# Editing a minibinder against PhnN

The target is the bacterial ribose 1,5-bisphosphokinase PhnN.

Target sequence: MAKIIFVSGPCGCGKSTFVDAYARHLVDENKKTVYVIHGDDFHAGFVEAEDKHSFFVDGEVSDQVLWEDILKFNWDCIIATADRALQQGLDVLIDYVIENELPRVKELAAKNNAELFYIVLTASEDVIEKRIRNRGDLDMIERAKFLKRELDSMPENIGHLYDNTGKNVDEMVAEIVLDEYGCYDKSDFL

Starting binder sequence: PAWERRMRELFERAGGEPAAFRNLFYADEEVHRLMLEELGNPSRAELESAMERMLDQLLREAQ

Predicted structure:
């Protein structure tokens, strides 16, 4: 049975670093190829004519739907790519922010008869700020804190939070017990 | 709408500078509360889109 390991969390929390390290750990342990999806990579291919963040180049309409269009595009690509990899029998590791899209991931898992593990990275606001400052992304600090507070408070994330305050990626890989992050699909409605 | 009035206050405090405005927006719990109440509990993507649309409007008005 193939596995989906989905890692959510605010920007600057180390989602991509953890996913890459955990993928290497699984390959070293199981000697089986896995597939990694970094969800933010999909919109990195946009070439925009102006300071607009939409596929539409007529300006005023694109400004109104910018983030929603980017999120829709990235999610559609994540689901399609993961589906293709699961059909090939590959375990899939994904990093992207989940807000209200967990049902889409559960549906993907059910379609492919795959296990779903859902991890939400979090850290203290002081640590998040320090990590973002160390990257030089000073204008992202307040957004990262905003996302951390939102994700920590979501009911569906209860039991899925992993606090990496004061931990490096090797400690995270060693500490994660994947079965504790199971997202049991068929009994969610009972 | 109260959330739009609050956004205008943040834009003035930012001196009309977009990056400063965004930082003030993300830090301002009052504007978040007003938006959740007045926009019908928007998702983060909807809230961020509304903020960017308001910023674009305020920048056009300032020209």
């Amino acid at each position: 049975m193939a596995k989906i390991i989905f890692v959510s969390g605010p920007c600057g929390c180390g989602k991509s670093t953890f996913v890459d390290a955990y993928a290497r750990h699984l390959v070293d342990e199981n000697k089986k190829t896995v597939y990694v999806i970094h969800g933010d990579d999909f919109h990195a291919g946009f070439v925009e004519a102006e300071d607009k963040h939409s596929f539409f180049v007529d300006g005023e309409v694109s400004d109104q739907v910018l983030w929603e269009d980017i999120l829709k595009f990235n999610w559609d690509c994540i689901i399609a790519t993961a589906d293709r990899a699961l059909q090939q029998g590959l375990d899939v590791l994904i990093d992207y922010v989940i807000e209200n899209e967990l049902p889409r991931v559960k549906e993907l898992a059910a379609k492919n008869n795959a296990e779903l593990f859902y991890i939400v990275l979090t850290a203290s606001e002081d640590v998040i700020e320090k990590r973002i400052r160390n990257r030089g992304d000073l204008d992202m600090i307040e957004r990262a804190k905003f996302l951390k507070r939102e994700l920590d408070s979501m009911p569906e994330n209860i039991g899925h939070l992993y606090d990496n305050t004061g931990k490096n990626v090797d400690e995270m890989v060693a500490e994660i017990v994947l079965d504790e992050y199971g997202c049991y699909d068929k009994s969610d409605f009972l | 709408p109260a959330w739009e009035r609050r956004m205008r206050e943040l834009f003035e405090r930012a001196g009309g500078e977009p990056a400063a405005f965004r930082n003030l927006f993300y830090a301002d719990e009052e504007v978040h509360r007003l938006m959740l109440e007045e926009l019908g509990n928007p998702s983060r993507a909807e809230l961020e889109s509304a903020m960017e649309r308001m910023l674009d409007q305020l920048l056009r008005e300032a020209q």

All structures and the effects of every edit are inferred from computer predictions, not measured.

## Glu48 to Ile

The first candidate changes Glu48 to Ile in binder helix 4, where the glutamate lies against the target's Trp67 and forms a salt bridge with its Arg143. Computed binding goes down. The binder can no longer be placed reliably, perhaps because isoleucine offers hydrophobic surface but cannot pair with arginine. The starting design remains the current lead.

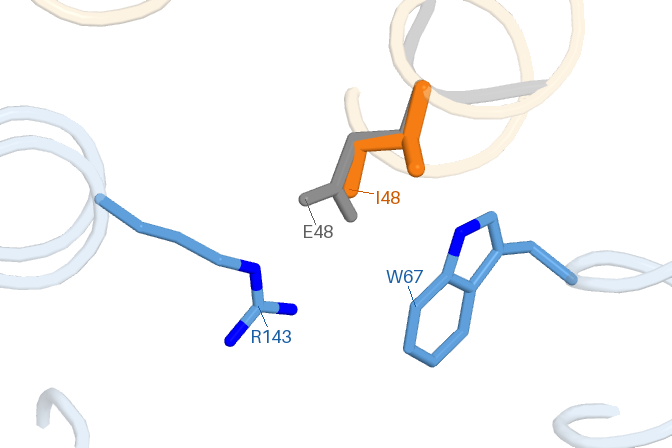
Glu48 to Ile overlaid on the earlier pose, with the old side chain gray, the new one orange, and target residues Trp67 and Arg143 blue. In every panel, a dashed line is a polar contact in that particular model; the description keeps to bonds found in a majority of the models.

## Arg44 to Val and Glu48 to Phe

Binder Arg44, also in helix 4, touches the target's Phe146 and Leu147 and pairs with its Glu99, but sits near the like-charged target Arg143. This candidate combines Arg44 to Val with Glu48 to Phe.

The pair is predicted to be damaging, and the new contacts are uncertain. Neither replacement can form a salt bridge, a plausible cost, though their effects cannot be separated.

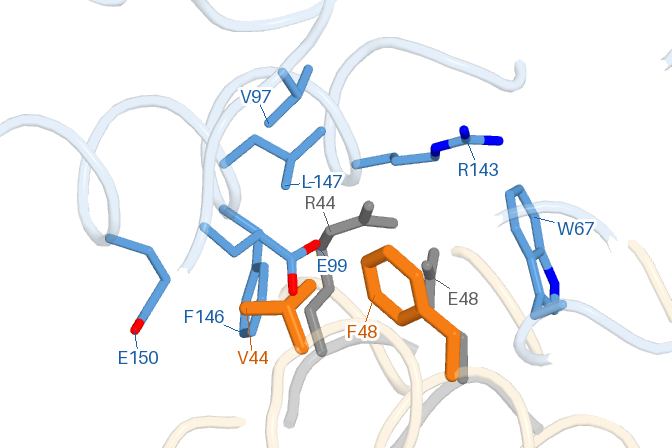
Arg44 to Val and Glu48 to Phe, with target residues including Trp67, Glu99, Arg143 and Phe146.

## Asn23 to Arg and Arg44 to Trp

In binder helix 2, Asn23 rests against target Glu142. Here Asn23 to Arg accompanies Arg44 to Trp.

The candidate scores below the current lead and has no dependable bound arrangement. Arginine could in principle pair with Glu142, but either enlarged side chain may be hard to accommodate.

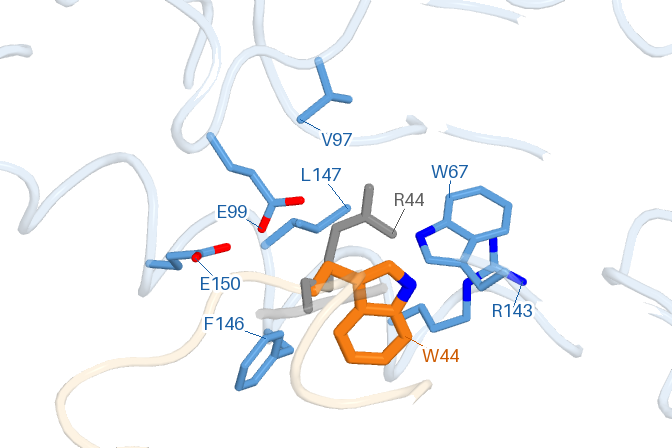
Arg44 to Trp, with target residues including Glu99, Phe146, Leu147 and Glu150.

## Asn23 to His and Glu48 to Tyr

Asn23 to His and Glu48 to Tyr put rings at the binder positions that touch target Glu142 and Trp67, respectively. Predicted binding is reduced, and the binder's placement is unclear. Tyrosine can stack with tryptophan, but probably cannot make up for the lost charge pairing with target Arg143. The histidine may also contribute.

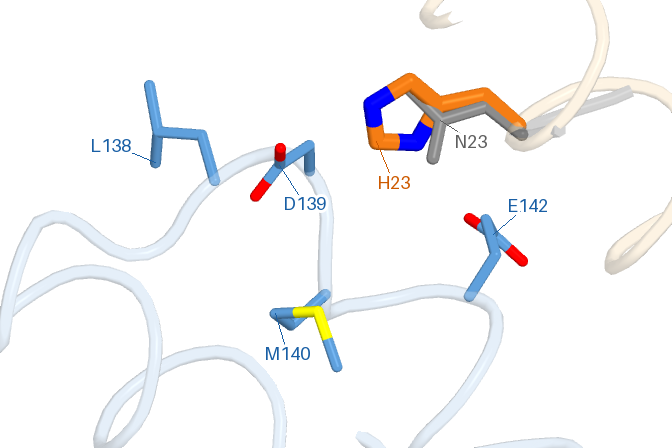
Asn23 to His overlaid on the earlier pose, near target Leu138, Asp139, Met140 and Glu142.

## Glu48 to Gln

Glu48 to Gln keeps roughly the same shape beside the target's Trp67 and Arg143 while removing the negative charge. This edit is expected to hurt.

No trustworthy contacts emerge, but the comparison is instructive. Glutamine can still form hydrogen bonds, so the charge itself appears to matter at binder position 48.

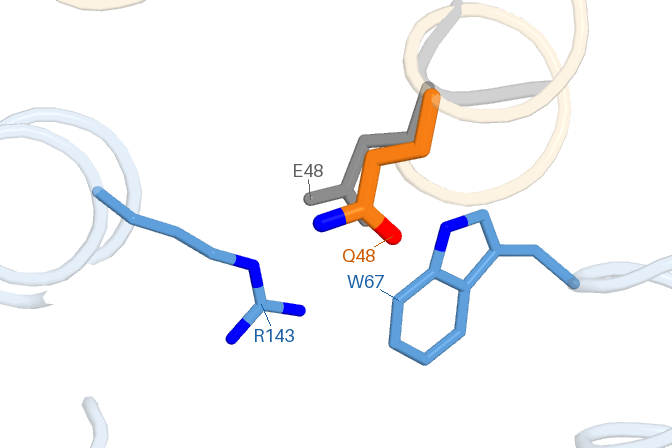
Glu48 to Gln overlaid on the earlier pose, beside target Trp67 and Arg143.

## Leu47 to Arg and Asp56 to Arg

Both Leu47 to Arg and Asp56 to Arg fall in binder helix 4. The leucine only grazes target Phe146, and the aspartate has marginal contact with target Asp63. Computed binding goes up, and this candidate becomes the current lead.

Binder Arg47 forms a salt bridge with target Glu150, while Arg56 brushes the target loop from Asp63 to Leu66. The binder also shifts: its Ser49 gains a hydrogen bond to the backbone of target Glu68, and its Ala27 leaves target Glu142. Positive charge probably suits these acidic surroundings, although neither edit can take sole credit.

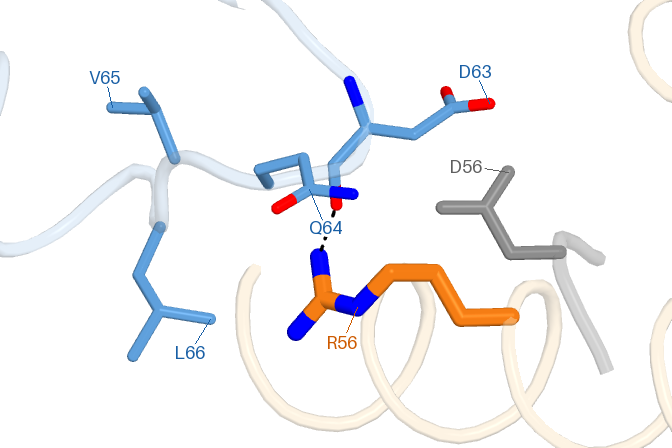
Asp56 to Arg, beside target Asp63, Gln64, Val65 and Leu66.

## Ser49 to Leu and Arg56 to Tyr

Ser49 to Leu replaces the small binder residue now hydrogen-bonded to target Glu68, and Arg56 to Tyr replaces the one skimming the target's Asp63 loop. Predicted binding is sharply reduced, leaving no reliable picture of the complex. Leucine lacks the hydroxyl and may crowd Glu68, while tyrosine gives up a possibly useful positive charge.

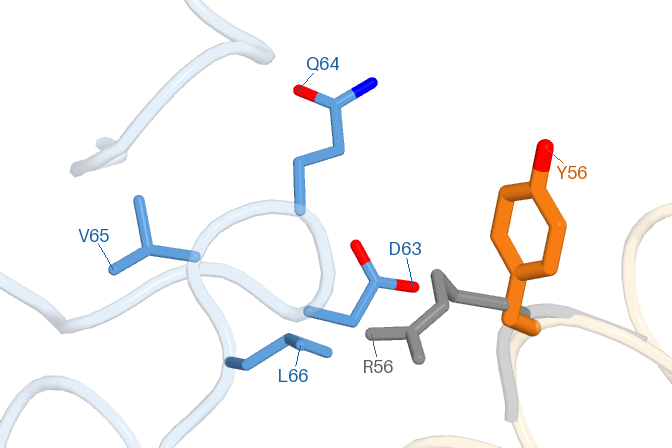
Arg56 to Tyr, with target residues Asp63 through Leu66.

## Tyr26 to Ser and Ala45 to Asn

Tyr26, in binder helix 2, lies across the target's Glu142, Arg143 and Phe146, hydrogen-bonding to Arg143 and, through its backbone, to target Arg149. Binder Ala45, in helix 4, touches target Leu71 and makes a backbone hydrogen bond to target Glu99. The edits are Tyr26 to Ser and Ala45 to Asn.

This candidate scores far below the current lead, with its docking unresolved. Serine is probably too short to replace the ring's broad contact, and asparagine may be cramped where alanine fits.

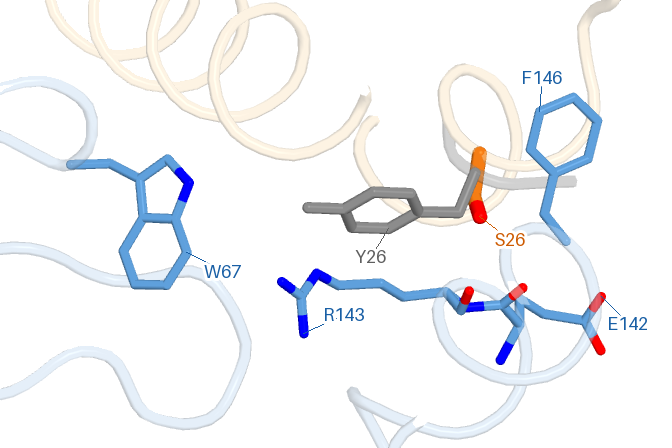
Tyr26 to Ser, with target Trp67, Glu142, Arg143 and Phe146.

## His32 to Asn and Glu48 to Arg

His32 to Asn alters a residue in binder helix 3 that leans on target Phe146. Glu48 to Arg reverses the charge facing target Arg143.

Together they are predicted to be severely damaging. The new contacts cannot be established, but turning a salt bridge into a repulsion is a likely cause, consistent with the other replacements of binder Glu48.

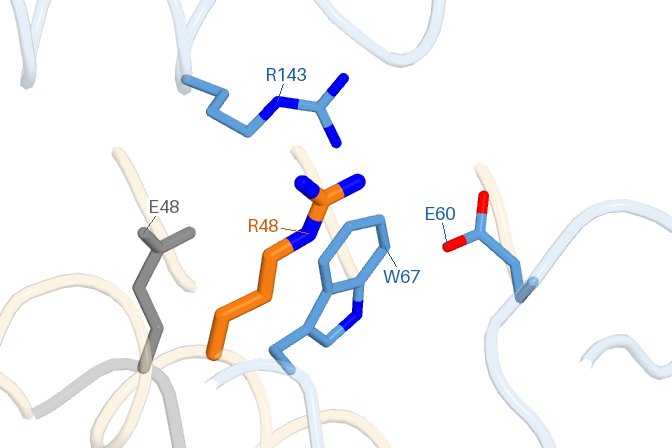
Glu48 to Arg, near target Glu60, Trp67 and Arg143.

## His32 to Asn and Glu52 to His

His32 to Asn now comes with Glu52 to His, at a position in binder helix 4 that scarcely reaches target Trp67. Predicted binding is improved, and both edits enter the current lead.

Binder His52 settles against Trp67, whereas Asn32 keeps no consistent contact with the target. Packing between the histidine and tryptophan rings is a plausible source of the gain, though it is not tested alone. The result also points to Glu48 to Arg as the previous candidate's main liability.

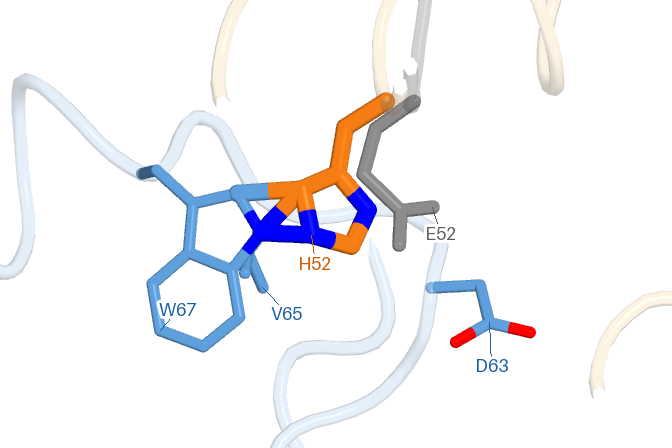
Glu52 to His, beside target Asp63, Val65 and Trp67.

## Arg44 to Ile

In the current lead, Arg44 contacts the target's Glu99, Phe146, Leu147 and Glu150, hydrogen-bonds to the backbone of target Ile98, and remains near target Arg143. The single edit Arg44 to Ile is predicted to be advantageous and is carried forward.

Isoleucine keeps the same packing partners and a backbone hydrogen bond to Glu99, though not the bond to Ile98. Binder Glu48 also gains a hydrogen bond to target Trp67. Isoleucine probably fills this partly hydrophobic site without repelling Arg143. The earlier valine would also avoid that repulsion, but it is smaller and came with the loss of Glu48.

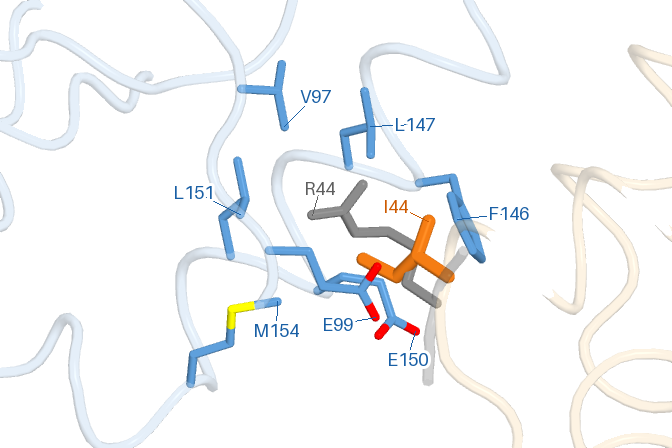
Arg44 to Ile, among target residues including Glu99, Phe146, Leu147 and Glu150.

## Tyr26 to Arg and Leu55 to Gln

Tyr26 to Arg exchanges the binder ring covering target Glu142, Arg143 and Phe146 for a flexible cation. Leu55 to Gln changes a residue in binder helix 4 that lightly touches target Glu60.

Computed binding goes down steeply, and the binder finds no convincing position. Since Leu55 is peripheral, the likelier causes are the missing ring and a positive charge beside Arg143.

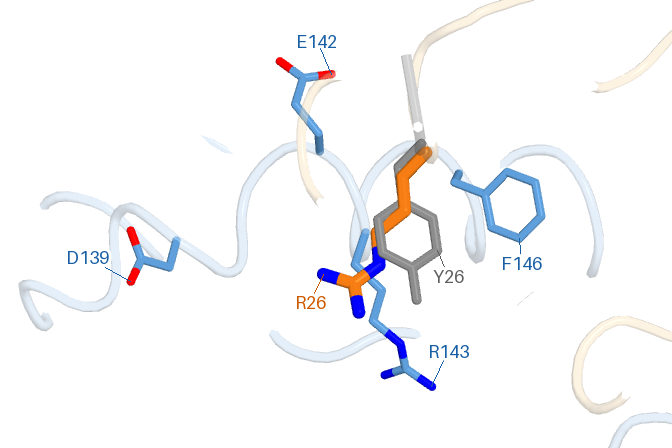
Tyr26 to Arg overlaid on the earlier pose, with target Asp139, Glu142, Arg143 and Phe146.

## Asn32 to Gly

Asn32 to Gly removes a binder side chain that at most grazes target Phe146. Predicted binding is essentially unchanged, so the current lead keeps Asn32. Glycine makes no lasting target contact, suggesting that this position contributes little to the interface.

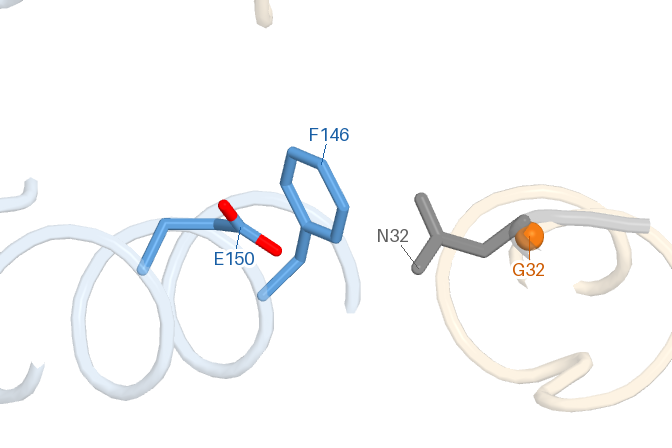
Asn32 to Gly, with target Phe146 and Glu150.

## Pro18 to His and Tyr26 to Glu

Pro18 to His and Tyr26 to Glu both lie in binder helix 2, where the proline meets target Glu60 and the tyrosine hydrogen-bonds to target Arg143. The combination is expected to hurt badly.

The bound geometry is uncertain. Glutamate might attract Arg143, but it lacks a ring and could repel target Glu142. Every replacement of Tyr26 so far accompanies a large predicted loss, although always alongside another edit.

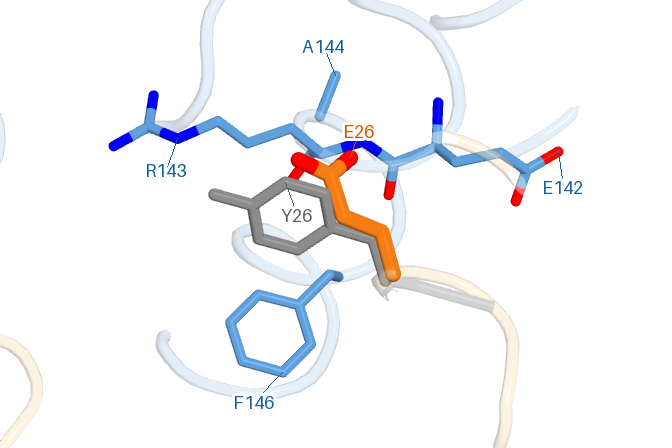
Tyr26 to Glu overlaid on the earlier pose, with target Glu142, Arg143, Ala144 and Phe146.

## Ile44 to Leu

Ile44 to Leu moves a branch in the binder side chain nestled among target Glu99, Phe146, Leu147 and Glu150. The candidate scores below the current lead.

Leucine still touches Glu99 and Phe146, but loses Leu147, Glu150 and the backbone hydrogen bond. Binder Ser49 gains a hydrogen bond to the backbone of target Glu68, while binder Glu48 loses its bond to target Trp67. Because these side chains are isomers, shape seems to matter beyond hydrophobicity.

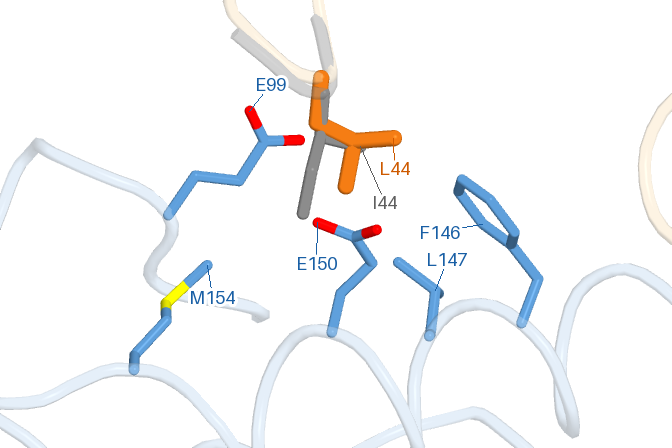
Ile44 to Leu, among target Glu99, Phe146, Leu147, Glu150 and Met154.

## Ala27 to Thr and Arg47 to Leu

Ala27 to Thr enlarges a residue in binder helix 2 that again touches target Glu142. Arg47 to Leu restores the starting residue in place of the partner of target Glu150. Predicted binding is reduced, and neither edit is kept.

Threonine maintains the Glu142 contact, but leucine only skims target Phe146. Binder Arg53 gains a salt bridge with target Glu68, and binder Glu48 loses its hydrogen bond to target Trp67. Losing the Glu150 pairing is the likeliest explanation, though threonine may share responsibility.

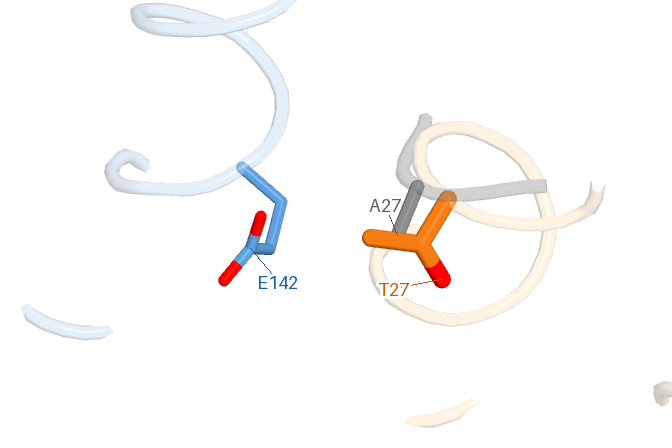
Ala27 to Thr, beside target Glu142.

## The final design and what the predictions favor

The best design overall is the Arg44 to Ile candidate, which also carries His32 to Asn, Leu47 to Arg, Glu52 to His and Asp56 to Arg. Its predicted binding is greatly improved over the start.

Final binder sequence: PAWERRMRELFERAGGEPAAFRNLFYADEEVNRLMLEELGNPSIAERESAMHRMLRQLLREAQ

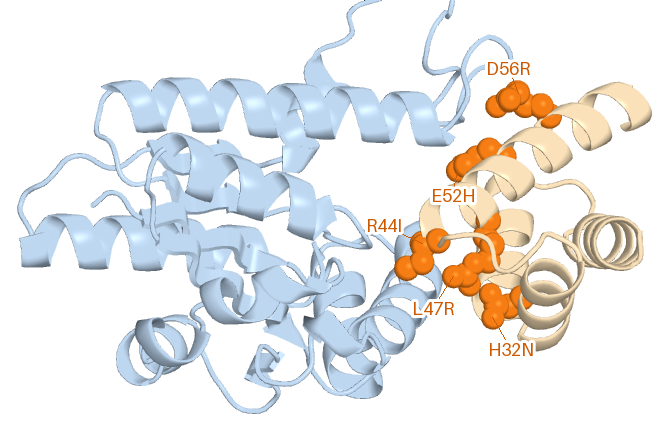
The final complex, with the target pale blue, the binder pale orange, and side chains that differ from the start as orange spheres.

The predictions favor an interface carried by binder helices 2 and 4. The clearest preferences, supported by single edits, are a negatively charged Glu48 facing target Arg143 and Trp67, and a hydrophobic Ile44 shaped to fit against target Phe146 and Leu147.

Paired edits suggest keeping the aromatic Tyr26 across target Glu142, Arg143 and Phe146, a positive Arg47 opposite target Glu150, and a His52 ring against target Trp67. More tentatively, they favor a small, polar Ser49 by target Glu68 and Arg56 near target Asp63. Binder position 32 appears permissive.

The binder changes to avoid, according to these predictions, are neutralizing or reversing the charge at 48, removing the ring at 26, giving up the salt bridge at 47, and treating leucine as interchangeable with isoleucine at 44.